A binder for this site on the FAS1 domain-containing protein from Eimeriidae has to cover greasy leucine, valine and phenylalanine side chains while accommodating the charged groups among them, many of which are acidic. Binding is predicted here by computer, and structures and outcomes alike are computed, not measured.

The target: MRPFGALTAAVATLVPVACNAKTIMDYLRTDDRLYEARSIAEEAGILDDIDPSRFGTQLTLMLPSNEAFDQLHADHPKWRRALINNKQNVETLILFAASDMVVTPSSIRSGKWEAEGSIVSLLSETASIAPDGYVCVSDYTRTAACDDPDSLPCCGMVDLDNVIQAEDGYIYLVDTVMMPQEIVDKLP

The starting design, a helical minibinder of 65 residues: MTLEEYYDELKEENKEAFEELIEKLPEGMSDFHIRLFLYQLNRGKIKSPEEYIEQYKERQKRNEE

This is the structural model for those sequences.
């Protein structure tokens, strides 16, 4: 006779695995790779305003790495003071870095987002990303302003080996701080 | 920033467009979309509620591809 009851009871008494996938907000609040981006959003008082649950779809965030912010500080030592005195600047930067288009690692590798303008941010600015992670923003063009050595780069490299997959989207780390021109114009 | 604070900071030319959006807002559209519309309108990225909705639908269409 089969002892199904004993085997079934043993399996049923195993503690359910608490596989709580972290949300984008969970990562923003806790992940050390995001500490500078989090610090800026907290200082501006808008961290809780970036709640992806309001969208009804997944989000994609293209956030600068902590090292990218270190480079920005080296090149523009007063950048935080220049920008954080107006909370709209930080909100603009976050909306520039975010999209409600679902940009997955496999879709990047397939070339879905390589064409100029194929990604549209929540700020209605465009971007593209090549299969190797080369990302460019199309703030009106990749033209002379993007090549100006006194300005910020228009392109950077996504670390495709260090993607944060959240329950409600993806966070990519970019090695460069990119900004829409209206914010670049405010840098000292 | 709250929605009321955003509304108070709008340029006068943009307040009419905001009120048109509120009247046409689809039931269930989240507060975030209202705030996003206000951001885009105030920065001259869009001109009307219809344009915002059209662009949103286009982005969602790309997601389904």
């Amino acid at each position: 006779m089969r002892p199904f009851g004993a085997l079934t009871a043993a399996v049923a008494t195993l503690v359910p695995v608490a596989c709580n996938a972290k949300t984008i907000m969970d990562y923003l609040r806790t992940d050390d790779r995001l500490y500078e981006a989090r610090s800026i959003a907290e200082e501006a008082g808008i961290l809780d305003d970036i709640d992806p649950s309001r969208f009804g779809t997944q989000l994609t965030l293209m956030l600068p790495s902590n090292e990218a912010f270190d480079q920005l500080h080296a090149d523009h030592p007063k950048w935080r003071r220049a920008l954080i005195n107006n909370k709209q600047n930080v909100e603009t930067l976050i909306l520039f870095a975010a999209s409600d288009m679902v940009v997955t690692p496999s879709s990047i590798r397939s070339g879905k987002w390589e064409a100029e303008g194929s990604i549209v941010s929540l700020l209605s600015e465009t971007a593209s990303i090549a299969p190797d992670g080369y990302v460019c923003v199309s703030d009106y063009t990749r033209t002379a302003a993007c090549d100006d050595p006194d300005s910020l780069p228009c392109c950077g490299m996504v670390d495709l080996d260090n993607v944060i997959q959240a329950e409600d989207g993806y966070i990519y780390l970019v090695d460069t701080v990119m900004m829409p021109q209206e914010i670049v114009d405010k840098l000292p | 920033m709250t929605l009321e604070e955003y509304y108070d900071e709008l340029k006068e030319e943009n307040k009419e467009a905001f009120e048109e959006l509120i009247e046409k807002l689809p039931e269930g559209m989240s507060d975030f979309h209202i705030r996003l519309f206000l951001y885009q309108l105030n920065r001259g990225k869009i001109k009307s509620p219809e344009e915002y909705i059209e662009q949103y639908k286009e982005r969602q269409k790309r997601n389904e591809e």

Each variant is compared with its parent, the best design up to that point.

## Position 6

What happens with phenylalanine in place of the binder's Tyr6, which grazes the target's Gln88 and Glu91?

Predicted affinity is about the same, and the parent stays. Phe6 makes no lasting contact, suggesting that the hydroxyl contributes little.

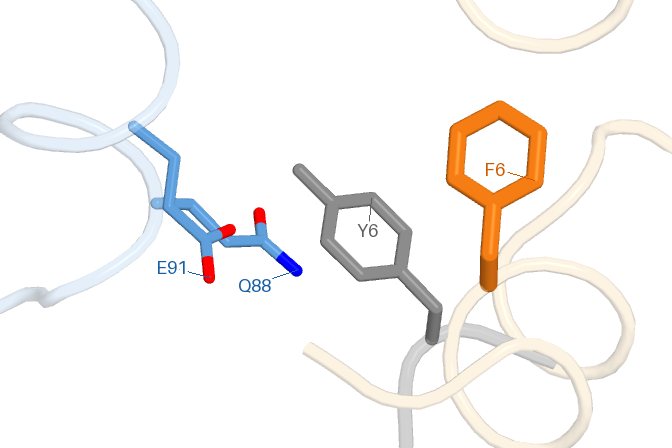
Phenylalanine in place of Tyr6 near the target's Gln88 and Glu91, with the old side chain gray, the new one orange and target residues blue. Dashes in these pictures mark polar contacts in a single prediction; only those that persist from model to model count as bonds in the text.

## Positions 6 and 36

How about glutamine in place of Tyr6, together with isoleucine in place of Leu36, which rests against the target's Leu95 and Leu122?

Predicted affinity rises sharply, and both mutations are kept. The binder shifts: Ile36 meets the target's Ile50 and Leu122, and binder Phe32 gains Ile50 and Leu59. Gln6 has no steady partner. A snugger hydrophobic fit may be responsible, but neither mutation is tested alone.

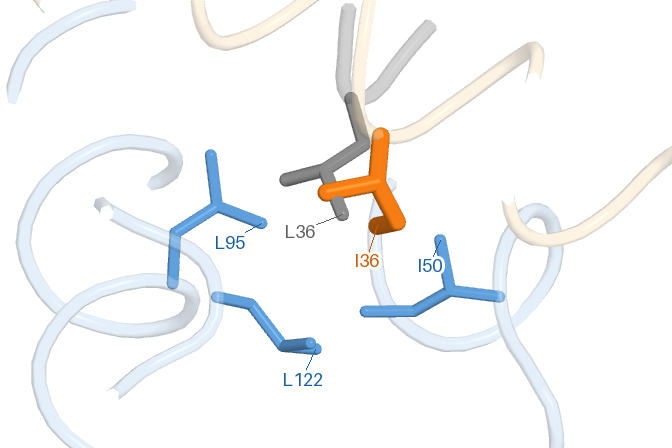
Isoleucine in place of Leu36, with the target's Ile50, Leu95 and Leu122.

## Position 55

The binder's Gln55 hydrogen-bonds to the target's Ser124. What does serine in its place do?

The variant ranks better and becomes the parent. Ser55 gives up that bond and only brushes the target's Val120, so the contacts don't explain the gain.

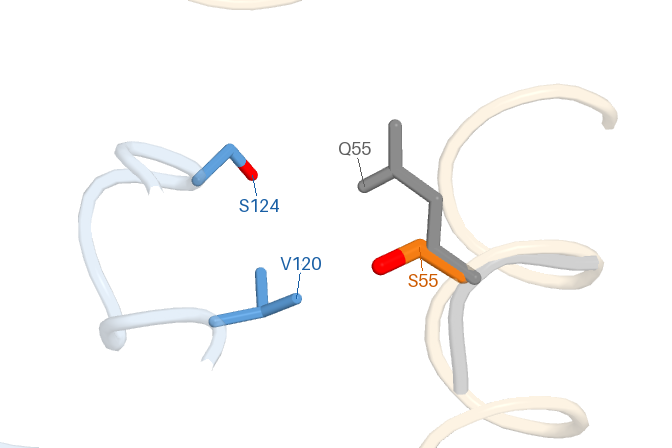
Serine in place of Gln55, with the target's Val120 and Ser124.

## Positions 40 and 43

Binder Gln40 hydrogen-bonds to the target's Ser124 and Leu122 backbone, while Arg43 pairs with Glu91, bonds to Thr92 and lies against Leu95. What follows from arginine in place of Gln40 and alanine in place of Arg43?

The ranking hardly moves, and neither is kept. Arg40 bonds to the target's Ser124 and leans on Leu123, while Ala43 just reaches Gln88. Either Arg43 is dispensable or the new arginine compensates.

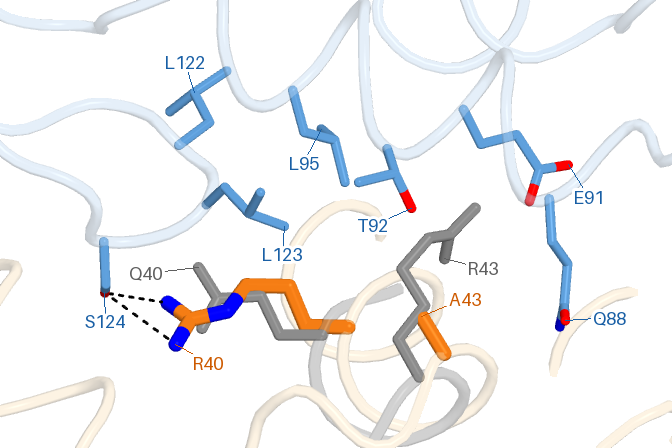
Arginine in place of Gln40 and alanine in place of Arg43, with target residues including Glu91, Leu123 and Ser124.

## Positions 43 and 63

What about glutamine in place of Arg43, plus histidine in place of Asn63? The binder's asparagine lies against the target's Met101 and Val102 and hydrogen-bonds to the backbone of Asp100 and Val102.

This variant is predicted to bind far more weakly and is dropped. Gln43 retains only the Thr92 bond, and His63 still packs but loses the backbone bonds. Since Arg43 was removed earlier without net cost, Asn63 is the likelier loss, though this is unproven.

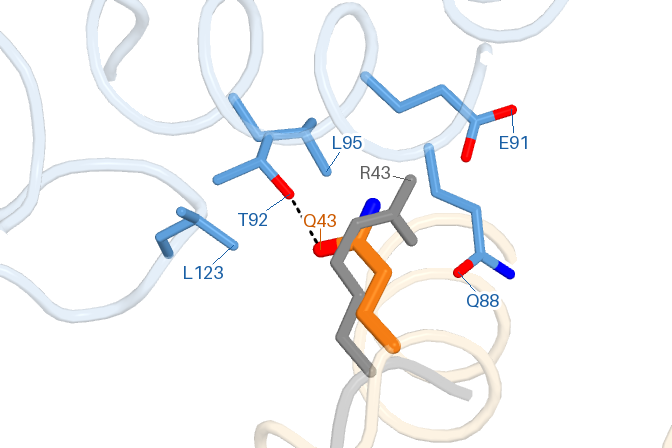
Glutamine in place of Arg43, with target residues including Glu91, Thr92 and Leu95.

## Position 56

The binder's Tyr56 has no steady contact with the target. How does phenylalanine fare in its place?

Predicted affinity falls, so tyrosine stays. Phe56 skims the target's Asp100, and binder Tyr39 rearranges its contacts, but none of this clearly accounts for the decline.

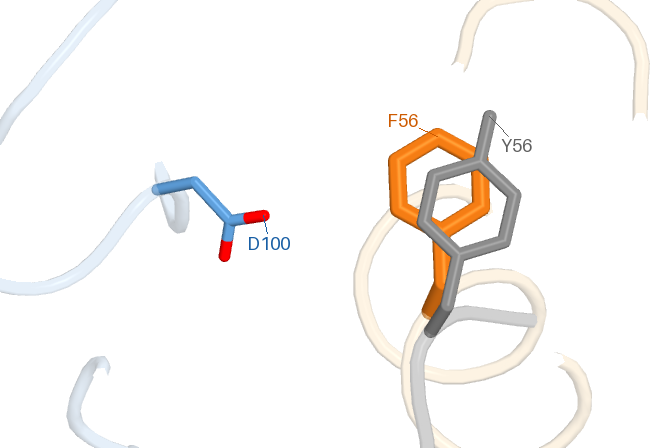
Phenylalanine in place of Tyr56, near the target's Asp100.

## Positions 32 and 52

Binder Phe32 nestles among the target's Ile50, Phe55, Thr57, Leu59 and Leu122, whereas Tyr52 has no regular partner. What comes of glutamine in place of Phe32 and phenylalanine in place of Tyr52?

The pair is computed to be favorable and is carried forward. Gln32 lies against the target's Arg54 and Phe55, and Phe52 stays off the interface. The binder resettles, bringing its Leu3 onto the target's Ile46 and Asp49 and its Ser30 into a bond with the Phe55 backbone. This new seating may outweigh the lost aromatic packing, though credit cannot go to either mutation alone.

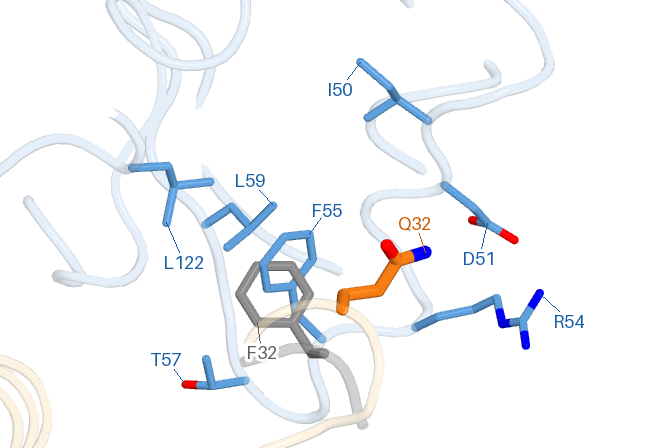
Glutamine in place of Phe32, with target residues including Ile50, Arg54 and Phe55.

## Positions 39 and 42

Binder Tyr39 sits against the target's Glu91, Leu95 and Leu123, hydrogen-bonding to Thr92 and the Gln88 backbone. Asn42 makes no steady contact. How do phenylalanine in place of Tyr39 and glutamate in place of Asn42 compare?

Predicted affinity is essentially level, and the parent stands. Phe39 rests on the target's Gln88, Glu91, Thr92 and Leu95, while Glu42 finds no partner. The ring may matter more than its hydroxyl.

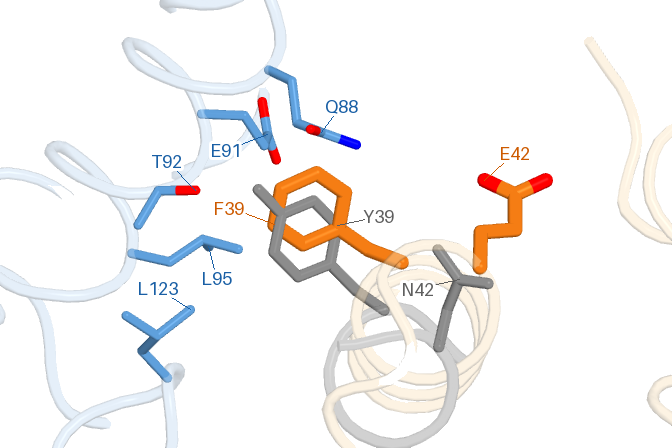
Phenylalanine in place of Tyr39 and glutamate in place of Asn42, with target residues including Gln88, Thr92 and Leu95.

## Positions 32 and 62

Binder Gln32 touches the target's Arg54 and Phe55, and Arg62 lies along Met101 and Trp113 while bonding to the Lys112 backbone. What is the effect of lysine in place of Gln32 and aspartate in place of Arg62?

The variant ranks far worse and is discarded. It cannot be placed reliably on the target, so any explanation is tentative. Lysine might repel the target's Arg54, and aspartate lacks arginine's reach and hydrogen-bond donors.

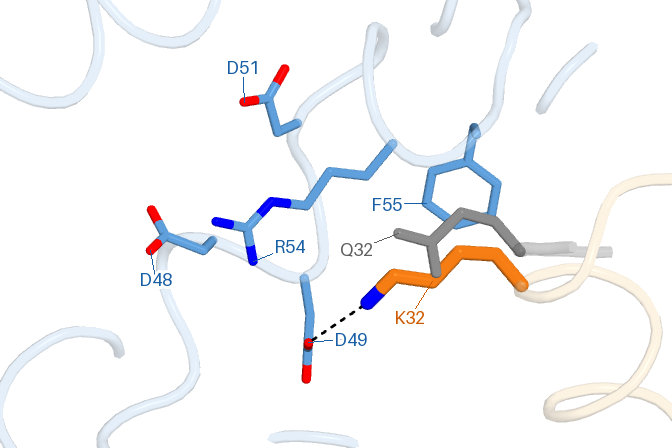
Lysine in place of Gln32, with target residues including Asp51, Arg54 and Phe55.

## Positions 35 and 39

The binder's Arg35 forms a salt bridge with the target's Glu91, which Tyr39 also touches. What if alanine goes in place of Arg35 and phenylalanine in place of Tyr39?

The variant ranks about even with the parent, which remains. Ala35 loses touch with the target, and Phe39 keeps only Leu95. The salt bridge and hydroxyl both look expendable, although a new bond from binder Gln6 to the target's Gln88 may compensate.

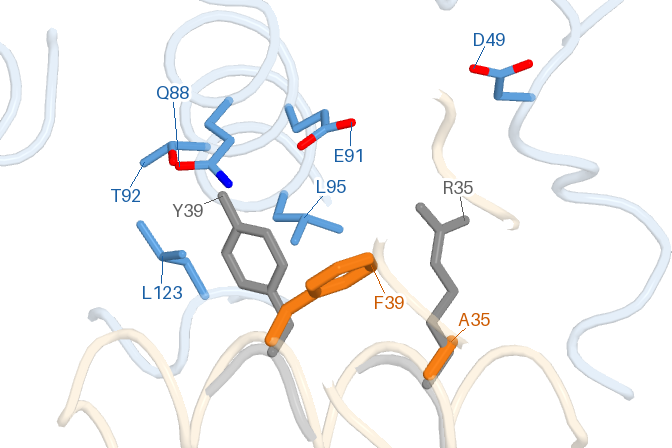
Alanine in place of Arg35 and phenylalanine in place of Tyr39, with target residues including Glu91 and Leu95.

## Positions 60 and 65

Binder Gln60 and Glu65 only graze the target's Asp100 and Lys112, respectively. What results from proline in place of Gln60 and threonine in place of Glu65?

The pair is computed to be strongly unfavorable and is set aside. No trustworthy bound structure emerges. Proline lacks the backbone hydrogen a helix needs, so it may distort the stretch carrying the binder's Arg59, Arg62 and Asn63, though it is not tested alone.

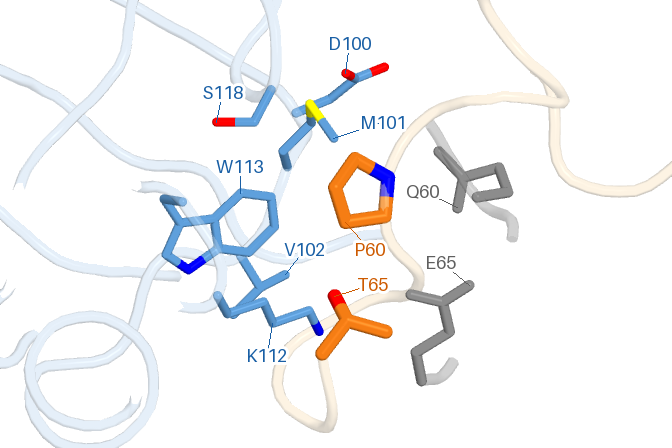
Proline in place of Gln60 and threonine in place of Glu65, overlaid on the parent's pose with target residues including Asp100 and Lys112.

## Positions 56 and 59

Binder Tyr56 now brushes the target's Asp100, while Arg59 salt-bridges to that aspartate and lies across Met101 and Val120. How does phenylalanine in place of Tyr56 perform alongside isoleucine in place of Arg59?

Predicted affinity is lower, and neither is adopted. Phe56 still brushes Asp100, and Ile59 touches Asp100 and Met101 but loses the salt bridge and Val120. That could hurt, but Phe56 was already unfavorable alone in an earlier parent.

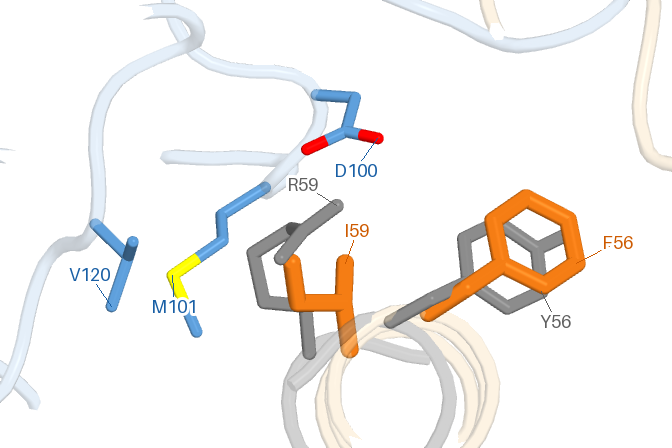
Phenylalanine in place of Tyr56 and isoleucine in place of Arg59, with the target's Asp100, Met101 and Val120.

## Positions 33 and 45

Binder His33 touches the target's Phe55 and hydrogen-bonds to Asp100, while Lys45 rests on Leu123 and pairs with Glu125 and Glu182. What about leucine in place of His33 and glutamate in place of Lys45?

The variant is predicted to bind more weakly, so the parent stays. Leu33 keeps Phe55 but forfeits the hydrogen bond, and Glu45 brings negative charge close to the target's Glu125. Repulsion is a plausible cause, though either mutation could contribute.

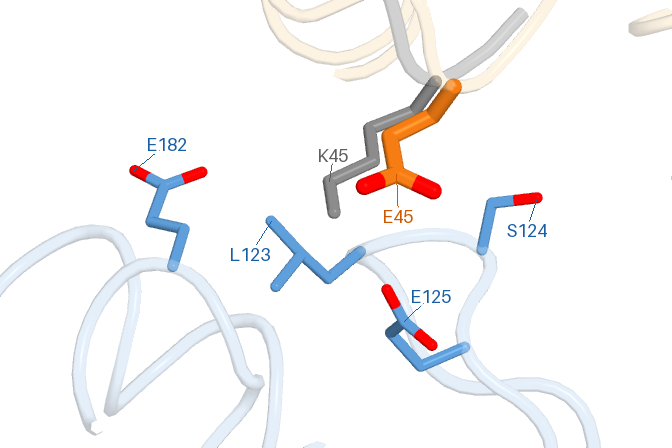
Glutamate in place of Lys45, with the target's Leu123, Ser124, Glu125 and Glu182.

## Position 24

What does arginine do in place of Lys24, which sits in the binder's second helix without steady target contact?

Predicted affinity barely changes, and lysine is retained. Arg24 is also off the interface and carries the same charge, which probably explains the indifference.

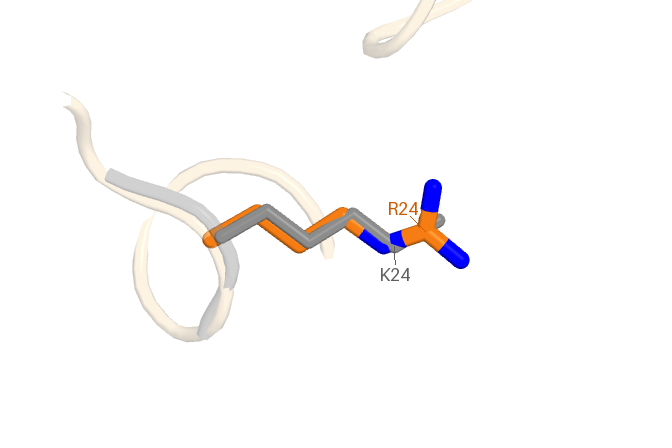
Arginine in place of Lys24, with no target residue close enough to draw.

## Position 30

Ser30, in a binder loop, touches the target's Phe55 and hydrogen-bonds to its backbone. How does aspartate fare in its place?

Predicted affinity falls steeply, and serine stays. Asp30 still touches Phe55 but loses the bond, and binder Leu3 and Arg35 lose contacts too. Both Phe39 variants shed that bond without net cost, so the trouble may be a charge pressed against a hydrophobic ring.

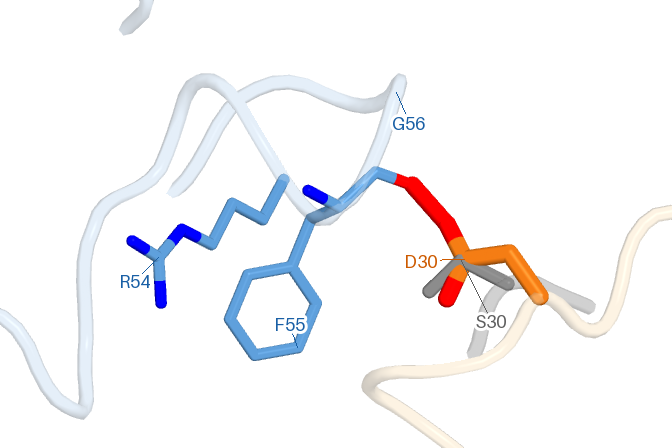
Aspartate in place of Ser30, with the target's Arg54, Phe55 and Gly56.

## The resulting design

The best design overall carries Gln6, Gln32, Ile36, Phe52 and Ser55. It ranks far better than the start, with a confidently predicted interface.

Its sequence: MTLEEQYDELKEENKEAFEELIEKLPEGMSDQHIRIFLYQLNRGKIKSPEEFIESYKERQKRNEE

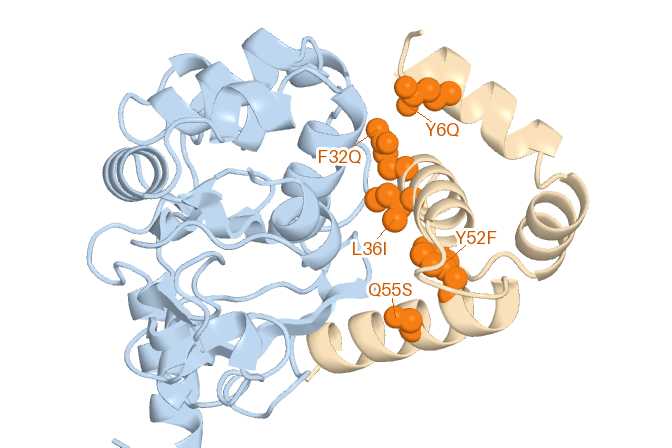
The whole final complex, with the target pale blue, the binder pale orange and side chains that differ from the start as orange spheres.

## What the target wants

The predictions favor a hydrophobic center, with binder Ile36 against the target's Phe55, Leu95 and Leu122, and an aromatic ring at 39 whose hydroxyl seems optional. Beside the target's Phe55, they favor small, neutral serine at 30 and accept glutamine at 32.

Around that center, the favored design sets Lys45 against the target's Glu125 and Glu182, His33 and Arg59 against Asp100, and Arg62 and Asn63 against exposed backbone. Support for these comes only from paired mutations. Binder arginines 35 and 43 appear more negotiable, while serine at 55 and tyrosine at 56 are preferred for reasons the contacts leave unclear.

The clearest thing to avoid is aspartate at 30. With less certainty, the predictions also discourage acids at 45 and 62, lysine at 32, histidine at 63 and proline in the last helix.